The target is a DUF2171 domain-containing protein from Nitrobacter, possibly a single domain of it. The site spans strands and neighbouring loops rich in charged side chains, and the binder is an antibody Fv.

Target sequence: MSEIRERMKVVDKHGAEVGIVDEVEGDRIKLEQGSDNQHHYVDKQLVAEVAGSTVKLSVEAKEVKRR

Starting antibody: VH: QVQLPESGPRLVKPSETLSLTCSVSGESITSIGADWTWIRQHPGKGLEWIGNISRKGNAYYSPSLKTRLTISIDTSKNQFYLRLNSATAADTAVYYCARFKRLIVSPTLSSYALDVWGQGTTVTVSS VL: DIVMTQSPLSLPVTPGEPASISCRSSQSLTVGGITTYLDWYLQKPGQSPQLLIYLGSKRFSGVPDRFSGSGSGTYFTLKISRVEAEDVGVYYCMQHFEIQMTFGQGTKVEIK

This is the structural model for those sequences.
């Protein structure tokens, strides 16, 4: 599995957009803020695949954003 | 008003290192939501992306140049740099720096675009 | 690498008439069926490039509404509803779906 890096796109299991990687903090991926001014986080255990500049999750976006 | 003047030697000898500086004015180079970009344009040709560097110093390079290329950032001088080793005549081009700026799209999503460009500097690689 | 192909490469136009430029990508630039990572830039003679359109269809600040972008997936169009003399230059599409950006070859628009 390729390294997760700043500026990669994060998509859910169906390809829907979740966010953009700001940085990796231990076991979590910190996402860039949108206009809500909140950093959302994704547990690295939810990562199913890393391909090119895209991080694909094993769950749907709404399961992530509830964190 | 943000400006991105490029500077450096206009003539580089073959096999030497092409080195350029982009001086960022009107904004901190560490501004959140901005990456810093080098792009070049060969004589009579189109635009070619060289690479990006983030405010944190993480760089991404064009695969065709990666083995010769270093992009770096100096936050204390508000500058970022291009070094291209082992220059050849094929590196003759106008070199631009540009800001890859985050543009807010929605509460949770954003996108980026090259919204500010330098004036460009011509570098000729010749003996 | 995502290859971007523009058509036509040269576009002579008459002032006041419409112009259309197409751009094709070797893979889809659209995420989730919604977000299209395709921008349009104009390089006027003797100038640096400038941003016109981002996300396939959004006009950047200060860009006249005679410019419009459309398309998704692998096919994209920039239209100028009525060409003005100041619109001459080379138009580039650019993808940033991947971190490696790639530009089309450019379309030179000039007054005939």
């Amino acid at each position: 599995m390729s390294e997760i890096r700043e500026r990669m796109k994060v998509v859910d299991k169906h390809g829907a957009e979740v966010g953009i990687v700001d940085e990796v903090e231990g076991d979590r991926i910190k996402l860039e803020q949108g206009s809500d001014n909140q950093h959302h986080y994704v547990d690295k255990q939810l990562v199913a695949e890393v391909a090119g500049s895209t991080v694909k999750l094993s769950v749907e976006a709404k399961e992530v954003k509830r964190r | 008003q943000v400006q991105l003047p490029e500077s450096g030697p206009r003539l580089v000898k073959p096999s030497e290192t092409l080195s350029l500086t982009c001086s960022v004015s009107g904004e901190s180079i560490t501004s959140i939501g901005a990456d810093w970009t080098w792009i070049r344009q060969h004589p009579g040709k189109g635009l070619e992306w060289i690479g990006n560097i983030s405010r944190k110093g993480n760089a991404y390079y064009s695969p065709s140049l990666k083995t010769r290329l270093t992009i770096s950032i100096d936050t204390s001088k508000n500058q970022f740099y291009l070094r291209l080793n082992s220059a050849t005549a094929a590196d003759t081009a106008v070199y631009y720096c540009a800001r890859f700026k985050r543009l807010i799209v929605s509460p949770t999503l954003s996108s980026y675009a090259l919204d500010v460009w330098g004036q460009g500097t011509t570098v000729t690689v010749s003996s | 690498d995502i290859v971007m192909t523009q058509s036509p490469l040269s576009l002579p136009v008459t002032p006041g008439e419409p112009a259309s430029i197409s751009c094709r990508s070797s893979q889809s630039l659209t995420v989730g069926g919604i977000t299209t990572y395709l921008d349009w830039y104009l390089q006027k003679p003797g100038q640096s490039p400038q941003l016109l359109i981002y996300l396939g269809s959004k006009r950047f600040s200060g860009v006249p509404d005679r410019f419009s972008g459309s398309g998704s997936g692998t096919y994209f169009t920039l239209k100028i509803s009525r060409v003005e003399a100041e619109d001459v230059g080379v138009y580039y599409c650019m993808q940033h779906f991947e971190i490696q950006m790639t530009f089309g070859q450019g379309t030179k628009v000039e007054i005939k």

All structures and binding outcomes here come from computer prediction, and none has been measured experimentally. H: marks the antibody's heavy chain, L: its light chain, and unprefixed residues belong to the target. Numbering is sequential along each chain. Each round mutates the best design so far, the incumbent, and is compared with it.

## Round 1: L:Ile99

Problem: In CDR-L3, L:Ile99 rests against Arg7 and Ser53, and its backbone hydrogen-bonds to Ser53. What does mutating L:isoleucine 99 to valine do?

Solution: Predicted binding is essentially unchanged, and the incumbent stays. Valine makes the same contacts, so isoleucine's extra carbon seems dispensable.

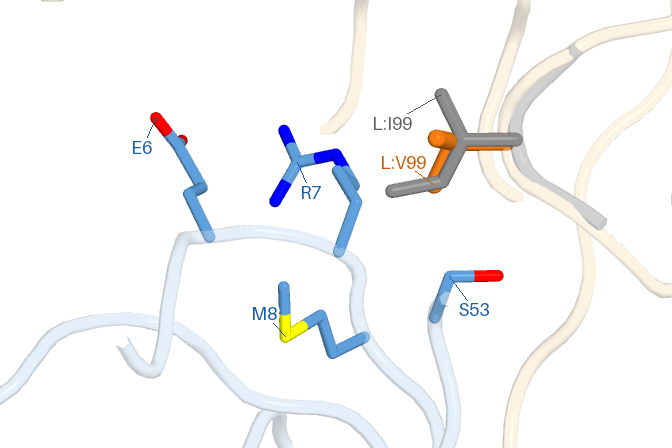
L:isoleucine 99 to valine near Arg7 and Ser53, with the old side chain gray, the new one orange and target residues blue. Each close-up shows one of several predicted models, with close polar atoms joined by dashes; the text follows the consensus of the predictions, so the two can differ.

## Round 2: H:Arg102

Problem: H:Arg102, in CDR-H3, only grazes Glu32 and Gln33. What follows from changing H:arginine 102 to phenylalanine?

Solution: The modelled interaction gets much weaker, and the antibody cannot be placed reliably. Such light contacts hardly explain this, though a positive charge near Glu32 may matter even at a distance.

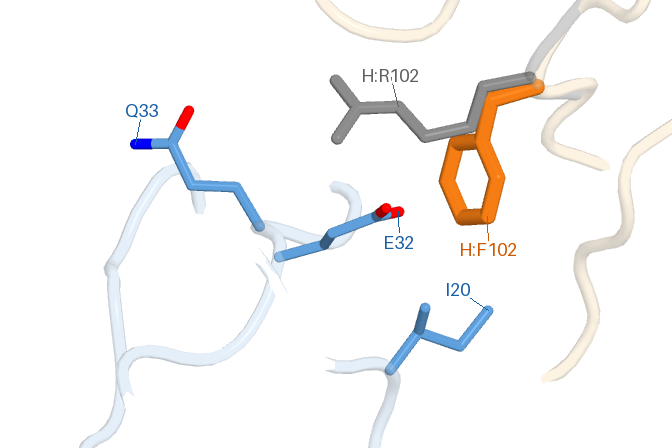
H:arginine 102 to phenylalanine, overlaid on the earlier pose, with Ile20, Glu32 and Gln33.

## Round 3: H:Asp35

Problem: In CDR-H1, H:Asp35 lies against Arg7 and forms a salt bridge with it, but also sits near the like-charged Glu6. How does H:aspartate 35 to tyrosine fare?

Solution: The variant is predicted to bind more weakly. Tyrosine touches both residues and hydrogen-bonds to Glu6, but H:Lys56 loses its bonds to Asp22. The bulky ring probably disturbs the neighbouring CDR-H2 contacts.

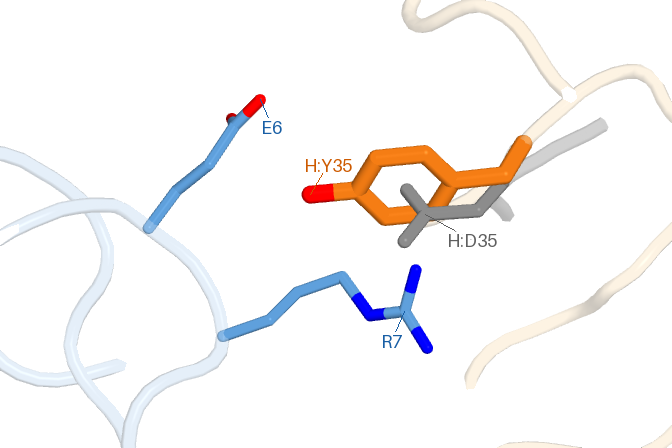
H:aspartate 35 to tyrosine beside Glu6 and Arg7.

## Round 4: H:Asp35

Problem: The same aspartate pairs with Arg7, close to Glu6. What about H:aspartate 35 to serine?

Solution: The modelled interaction weakens. Serine scarcely reaches Arg7, and the salt bridge from H:Lys56 to Glu23 disappears. Giving up both the charge pairing and the close fit against Arg7 may be the cost.

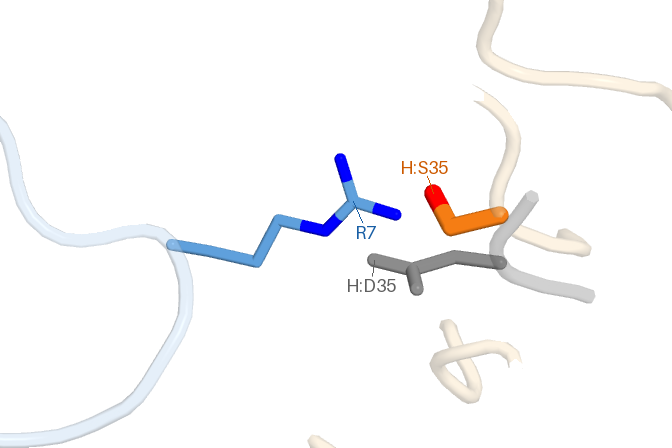
H:aspartate 35 to serine beside Arg7.

## Round 5: H:Asp35, H:Arg102 and L:Glu98

Problem: H:Asp35 pairs with Arg7, H:Arg102 brushes Glu32 and Gln33, and L:Glu98 hydrogen-bonds to Ser53. What if H:aspartate 35 to phenylalanine, H:arginine 102 to leucine and L:glutamate 98 to arginine are combined?

Solution: Predicted binding is far weaker, with no dependable pose. The first two mutations resemble earlier setbacks, but the blame cannot be divided among the three.

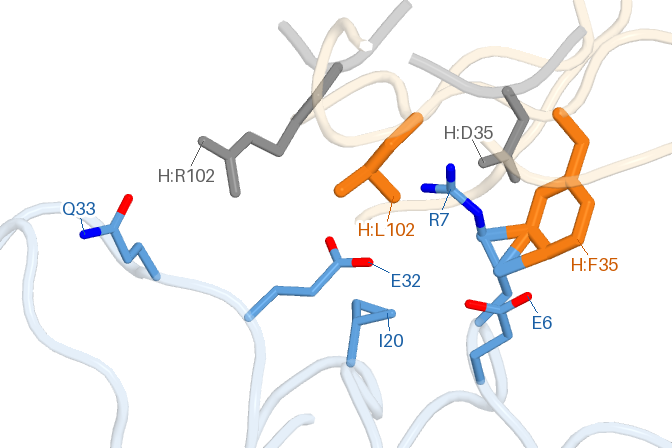
H:aspartate 35 to phenylalanine and H:arginine 102 to leucine, with Glu6, Arg7, Ile20, Glu32 and Gln33.

## Round 6: L:Glu98

Problem: L:Glu98, in CDR-L3, hydrogen-bonds to both the side chain and backbone of Ser53. What is the effect of L:glutamate 98 to histidine alone?

Solution: This design is predicted to bind more weakly. Histidine makes only glancing contact with Ser53, and L:Ile99 no longer rests against that serine. A flexible carboxylate probably reaches hydrogen bonds that the ring cannot.

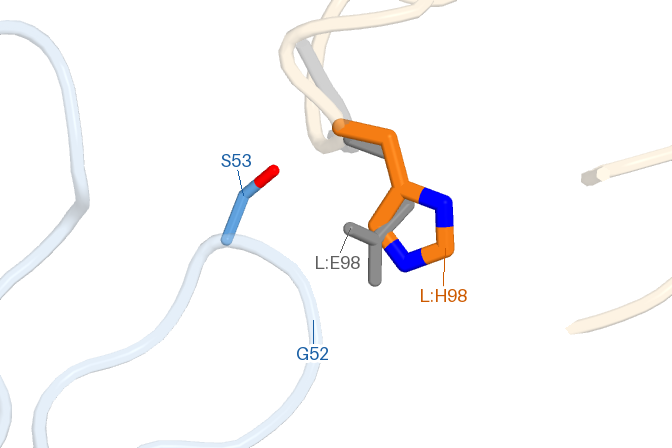
L:glutamate 98 to histidine near Gly52 and Ser53.

## Round 7: H:Arg102

Problem: H:Arg102 lightly touches Glu32 and Gln33. What happens with H:arginine 102 to serine?

Solution: The modelled interaction gets weaker. Serine has no lasting contact with the target, and the backbone of H:Ala59 loses its hydrogen bond to Arg5. With small and large replacements both faring poorly, arginine's charge or reach looks important.

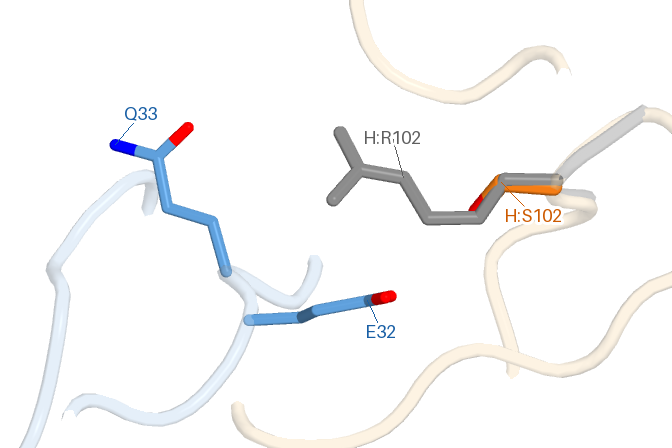
H:arginine 102 to serine near Glu32 and Gln33.

## Round 8: H:Ala34, H:Ala59 and L:Glu98

Problem: H:Ala34 grazes Arg7, the H:Ala59 backbone bonds to Arg5, and L:Glu98 bonds to Ser53. How do H:alanine 34 to glutamine, H:alanine 59 to glutamate and L:glutamate 98 to histidine fare together?

Solution: Weaker binding is predicted. The heavy-chain positions keep their contacts, while histidine again drops the Ser53 hydrogen bonds. Round 6 suggests that this mutation alone could account for the decline.

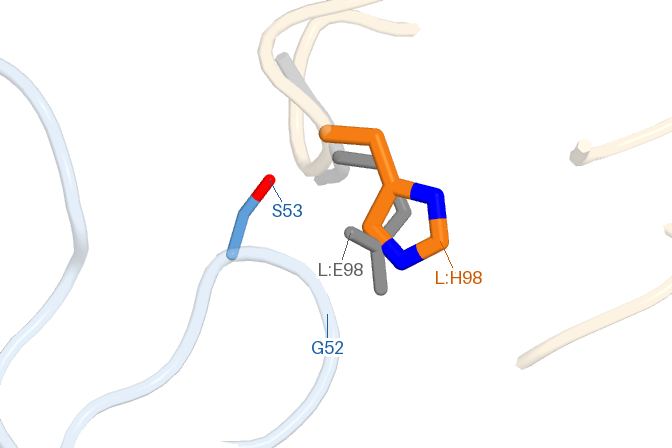
L:glutamate 98 to histidine with Gly52 and Ser53.

## Round 9: H:Pro107

Problem: In CDR-H3, H:Pro107 makes backbone hydrogen bonds with the backbone of Ser35 and Asp36. What comes of H:proline 107 to alanine?

Solution: The modelled interaction holds about level, so the incumbent remains. Alanine keeps those bonds and adds to the bonding with Ser35. Backbone contacts like these apparently do not need the proline ring.

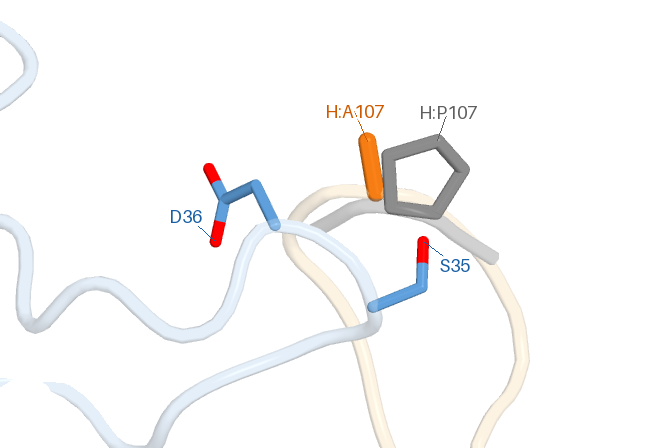
H:proline 107 to alanine beside Ser35 and Asp36.

## Round 10: L:Tyr37

Problem: L:Tyr37, in CDR-L1, lies against Lys9 and Glu17 and hydrogen-bonds to Glu17. What does L:tyrosine 37 to leucine do?

Solution: The antibody is predicted to bind more weakly. Its pose shifts, leaving leucine just brushing Lys9, although H:Arg55 gains a salt bridge with Asp22. A branched side chain may fill this space less well than a flat ring.

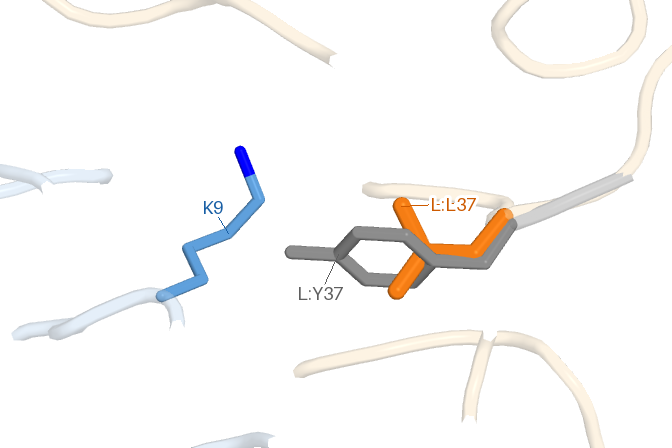
L:tyrosine 37 to leucine near Lys9, with the old binder overlaid on the new pose.

## Round 11: H:Arg102

Problem: H:Arg102 skims Glu32 and Gln33. What results from H:arginine 102 to glycine?

Solution: Predicted binding weakens. Glycine makes no persistent target contact, and new contacts elsewhere in CDR-H3 do not compensate. Every replacement tried removes the positive charge, which again suggests that this acidic region favors it.

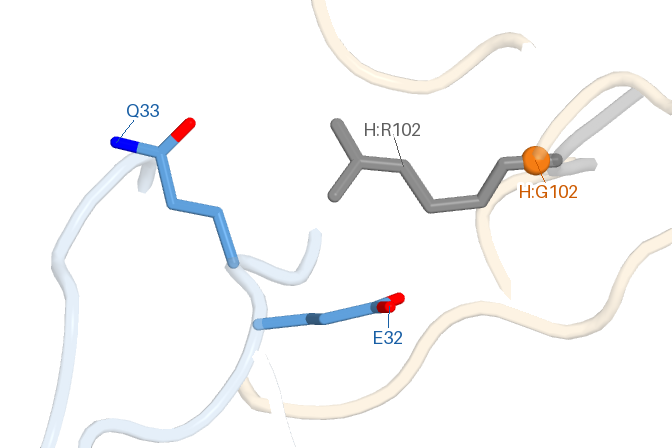
H:arginine 102 to glycine near Glu32 and Gln33.

## Round 12: L:Tyr37

Problem: L:Tyr37 touches Lys9 and Glu17, with a hydrogen bond to the latter. What about L:tyrosine 37 to phenylalanine?

Solution: The variant is predicted to bind more tightly and becomes the incumbent. The pose shifts, and phenylalanine lightly touches Lys9, Ser53 and Thr54. H:Arg55 pairs with Asp22, H:Tyr60 gains a hydrogen bond to Glu6, and H:Asp35 no longer crowds Glu6. Leucine brought these same heavy-chain changes, so they cannot be the whole explanation. Losing the hydroxyl may permit a new pose that an aromatic ring supports better.

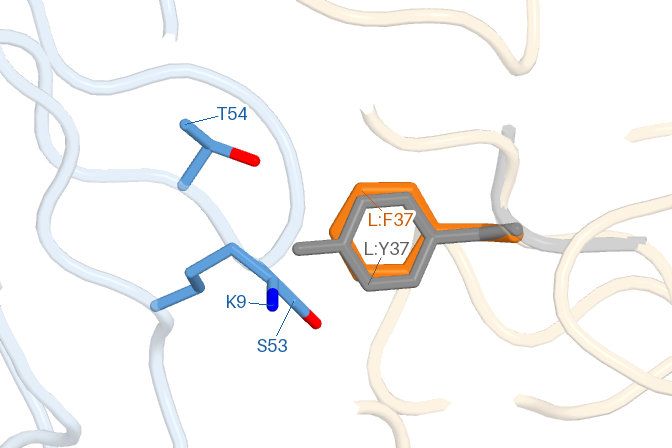
L:tyrosine 37 to phenylalanine near Lys9, Ser53 and Thr54, with the old binder overlaid on the new pose.

## Round 13: H:Asp35

Problem: In the new incumbent, H:Asp35 still touches Arg7 and forms its salt bridge. What follows from H:aspartate 35 to alanine?

Solution: The modelled interaction gets stronger, and the mutation is kept. Alanine stays against Arg7, H:Asn52 gains a hydrogen bond to that arginine, and L:Phe37 settles against Ser53. A methyl group may preserve the fit while leaving Arg7 free for another partner. Serine and tyrosine were tested before the pose shifted, so the comparison is imperfect.

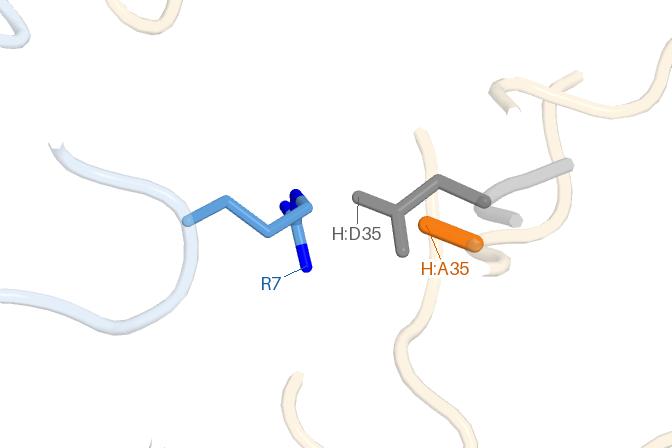
H:aspartate 35 to alanine beside Arg7.

## Round 14: H:Lys56

Problem: H:Lys56, in CDR-H2, forms a salt bridge with Asp22 and hydrogen-bonds to its backbone. How does H:lysine 56 to glutamate fare?

Solution: Much weaker binding is predicted. Glutamate sits near Glu6 and Asp22, and H:Tyr60 loses a hydrogen bond to Glu6. Repulsion has most likely replaced attraction.

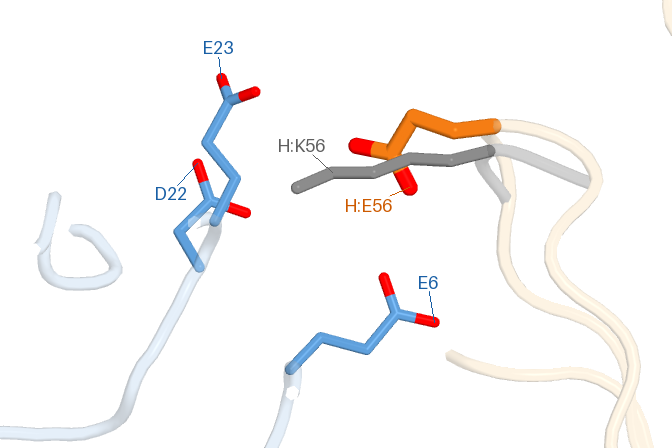
H:lysine 56 to glutamate among Glu6, Asp22 and Glu23.

## Round 15: H:Gly33, H:Leu109 and L:Ile34

Problem: H:Gly33 grazes Glu32, H:Leu109 brushes Lys9 and Glu17, and L:Ile34 rests against Gly15. What is the joint effect of H:glycine 33 to tyrosine, H:leucine 109 to lysine and L:isoleucine 34 to methionine?

Solution: This design is predicted to bind more tightly and takes over as incumbent. Tyrosine lies against Glu32 and hydrogen-bonds to the Gln33 backbone, methionine covers Gly15 and Ala16, and lysine just touches Glu17. Broader contact and a complementary charge could each help, but no mutation is tested alone.

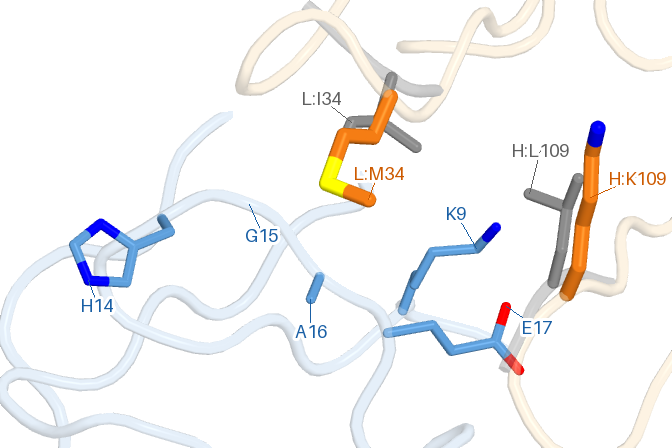
L:isoleucine 34 to methionine and H:leucine 109 to lysine, with Lys9, Gly15, Ala16 and Glu17.

## Round 16: H:Ala35, H:Ser54 and H:Thr108

Problem: H:Ala35 sits against Arg7, H:Ser54 hydrogen-bonds to Glu6, and H:Thr108 skims Glu17. What happens with H:alanine 35 to lysine, H:serine 54 to arginine and H:threonine 108 to arginine?

Solution: The modelled interaction gets far weaker, and no trustworthy pose emerges. Lysine may repel Arg7, and long side chains may crowd the interface, but their effects cannot be separated.

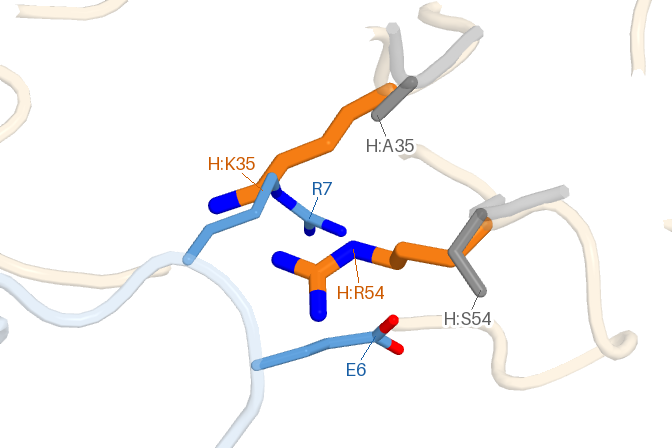
H:serine 54 to arginine and H:alanine 35 to lysine, overlaid on the earlier pose, with Glu6 and Arg7.

## What the target favors

The best design is the round 15 incumbent, carrying H:Tyr33, H:Ala35, H:Lys109, L:Met34 and L:Phe37. It is predicted to bind far more tightly than the starting antibody, with a confidently modelled interface.

Final antibody: VH: QVQLPESGPRLVKPSETLSLTCSVSGESITSIYAAWTWIRQHPGKGLEWIGNISRKGNAYYSPSLKTRLTISIDTSKNQFYLRLNSATAADTAVYYCARFKRLIVSPTKSSYALDVWGQGTTVTVSS VL: DIVMTQSPLSLPVTPGEPASISCRSSQSLTVGGMTTFLDWYLQKPGQSPQLLIYLGSKRFSGVPDRFSGSGSGTYFTLKISRVEAEDVGVYYCMQHFEIQMTFGQGTKVEIK

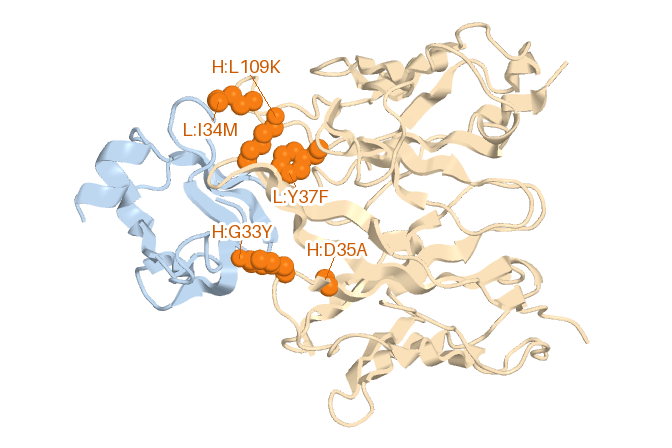
The whole final complex, with the target pale blue, the binder pale orange and side chains that differ from the start as orange spheres.

The predictions favor positive charges facing the target's acidic residues. H:Lys56 pairs with Asp22, while H:Arg102, initially a marginal contact, now forms salt bridges with Glu17 and Glu32 and rests against Ile20. Neutral hydrogen-bonding groups hold the rest of this polar face: H:Ser54, H:Asn58 and H:Tyr60 at Glu6, H:Asn52 at Arg7, H:Ser110 at Glu17, H:Tyr112 at Glu32 and L:Thr35 at Lys9.

In the final pose, the predictions also favor a small nonpolar H:Ala35 against Arg7 and an aromatic L:Phe37 without a hydroxyl against Ser53. H:Tyr33, L:Met34 and H:Lys109 are supported only as a set.

They argue against an acid at H:56, an uncharged residue at H:102, bulk at H:35 and adding several long positive side chains at once. Leucine at L:37 and histidine at L:98, both tested on the starting design, are also best avoided.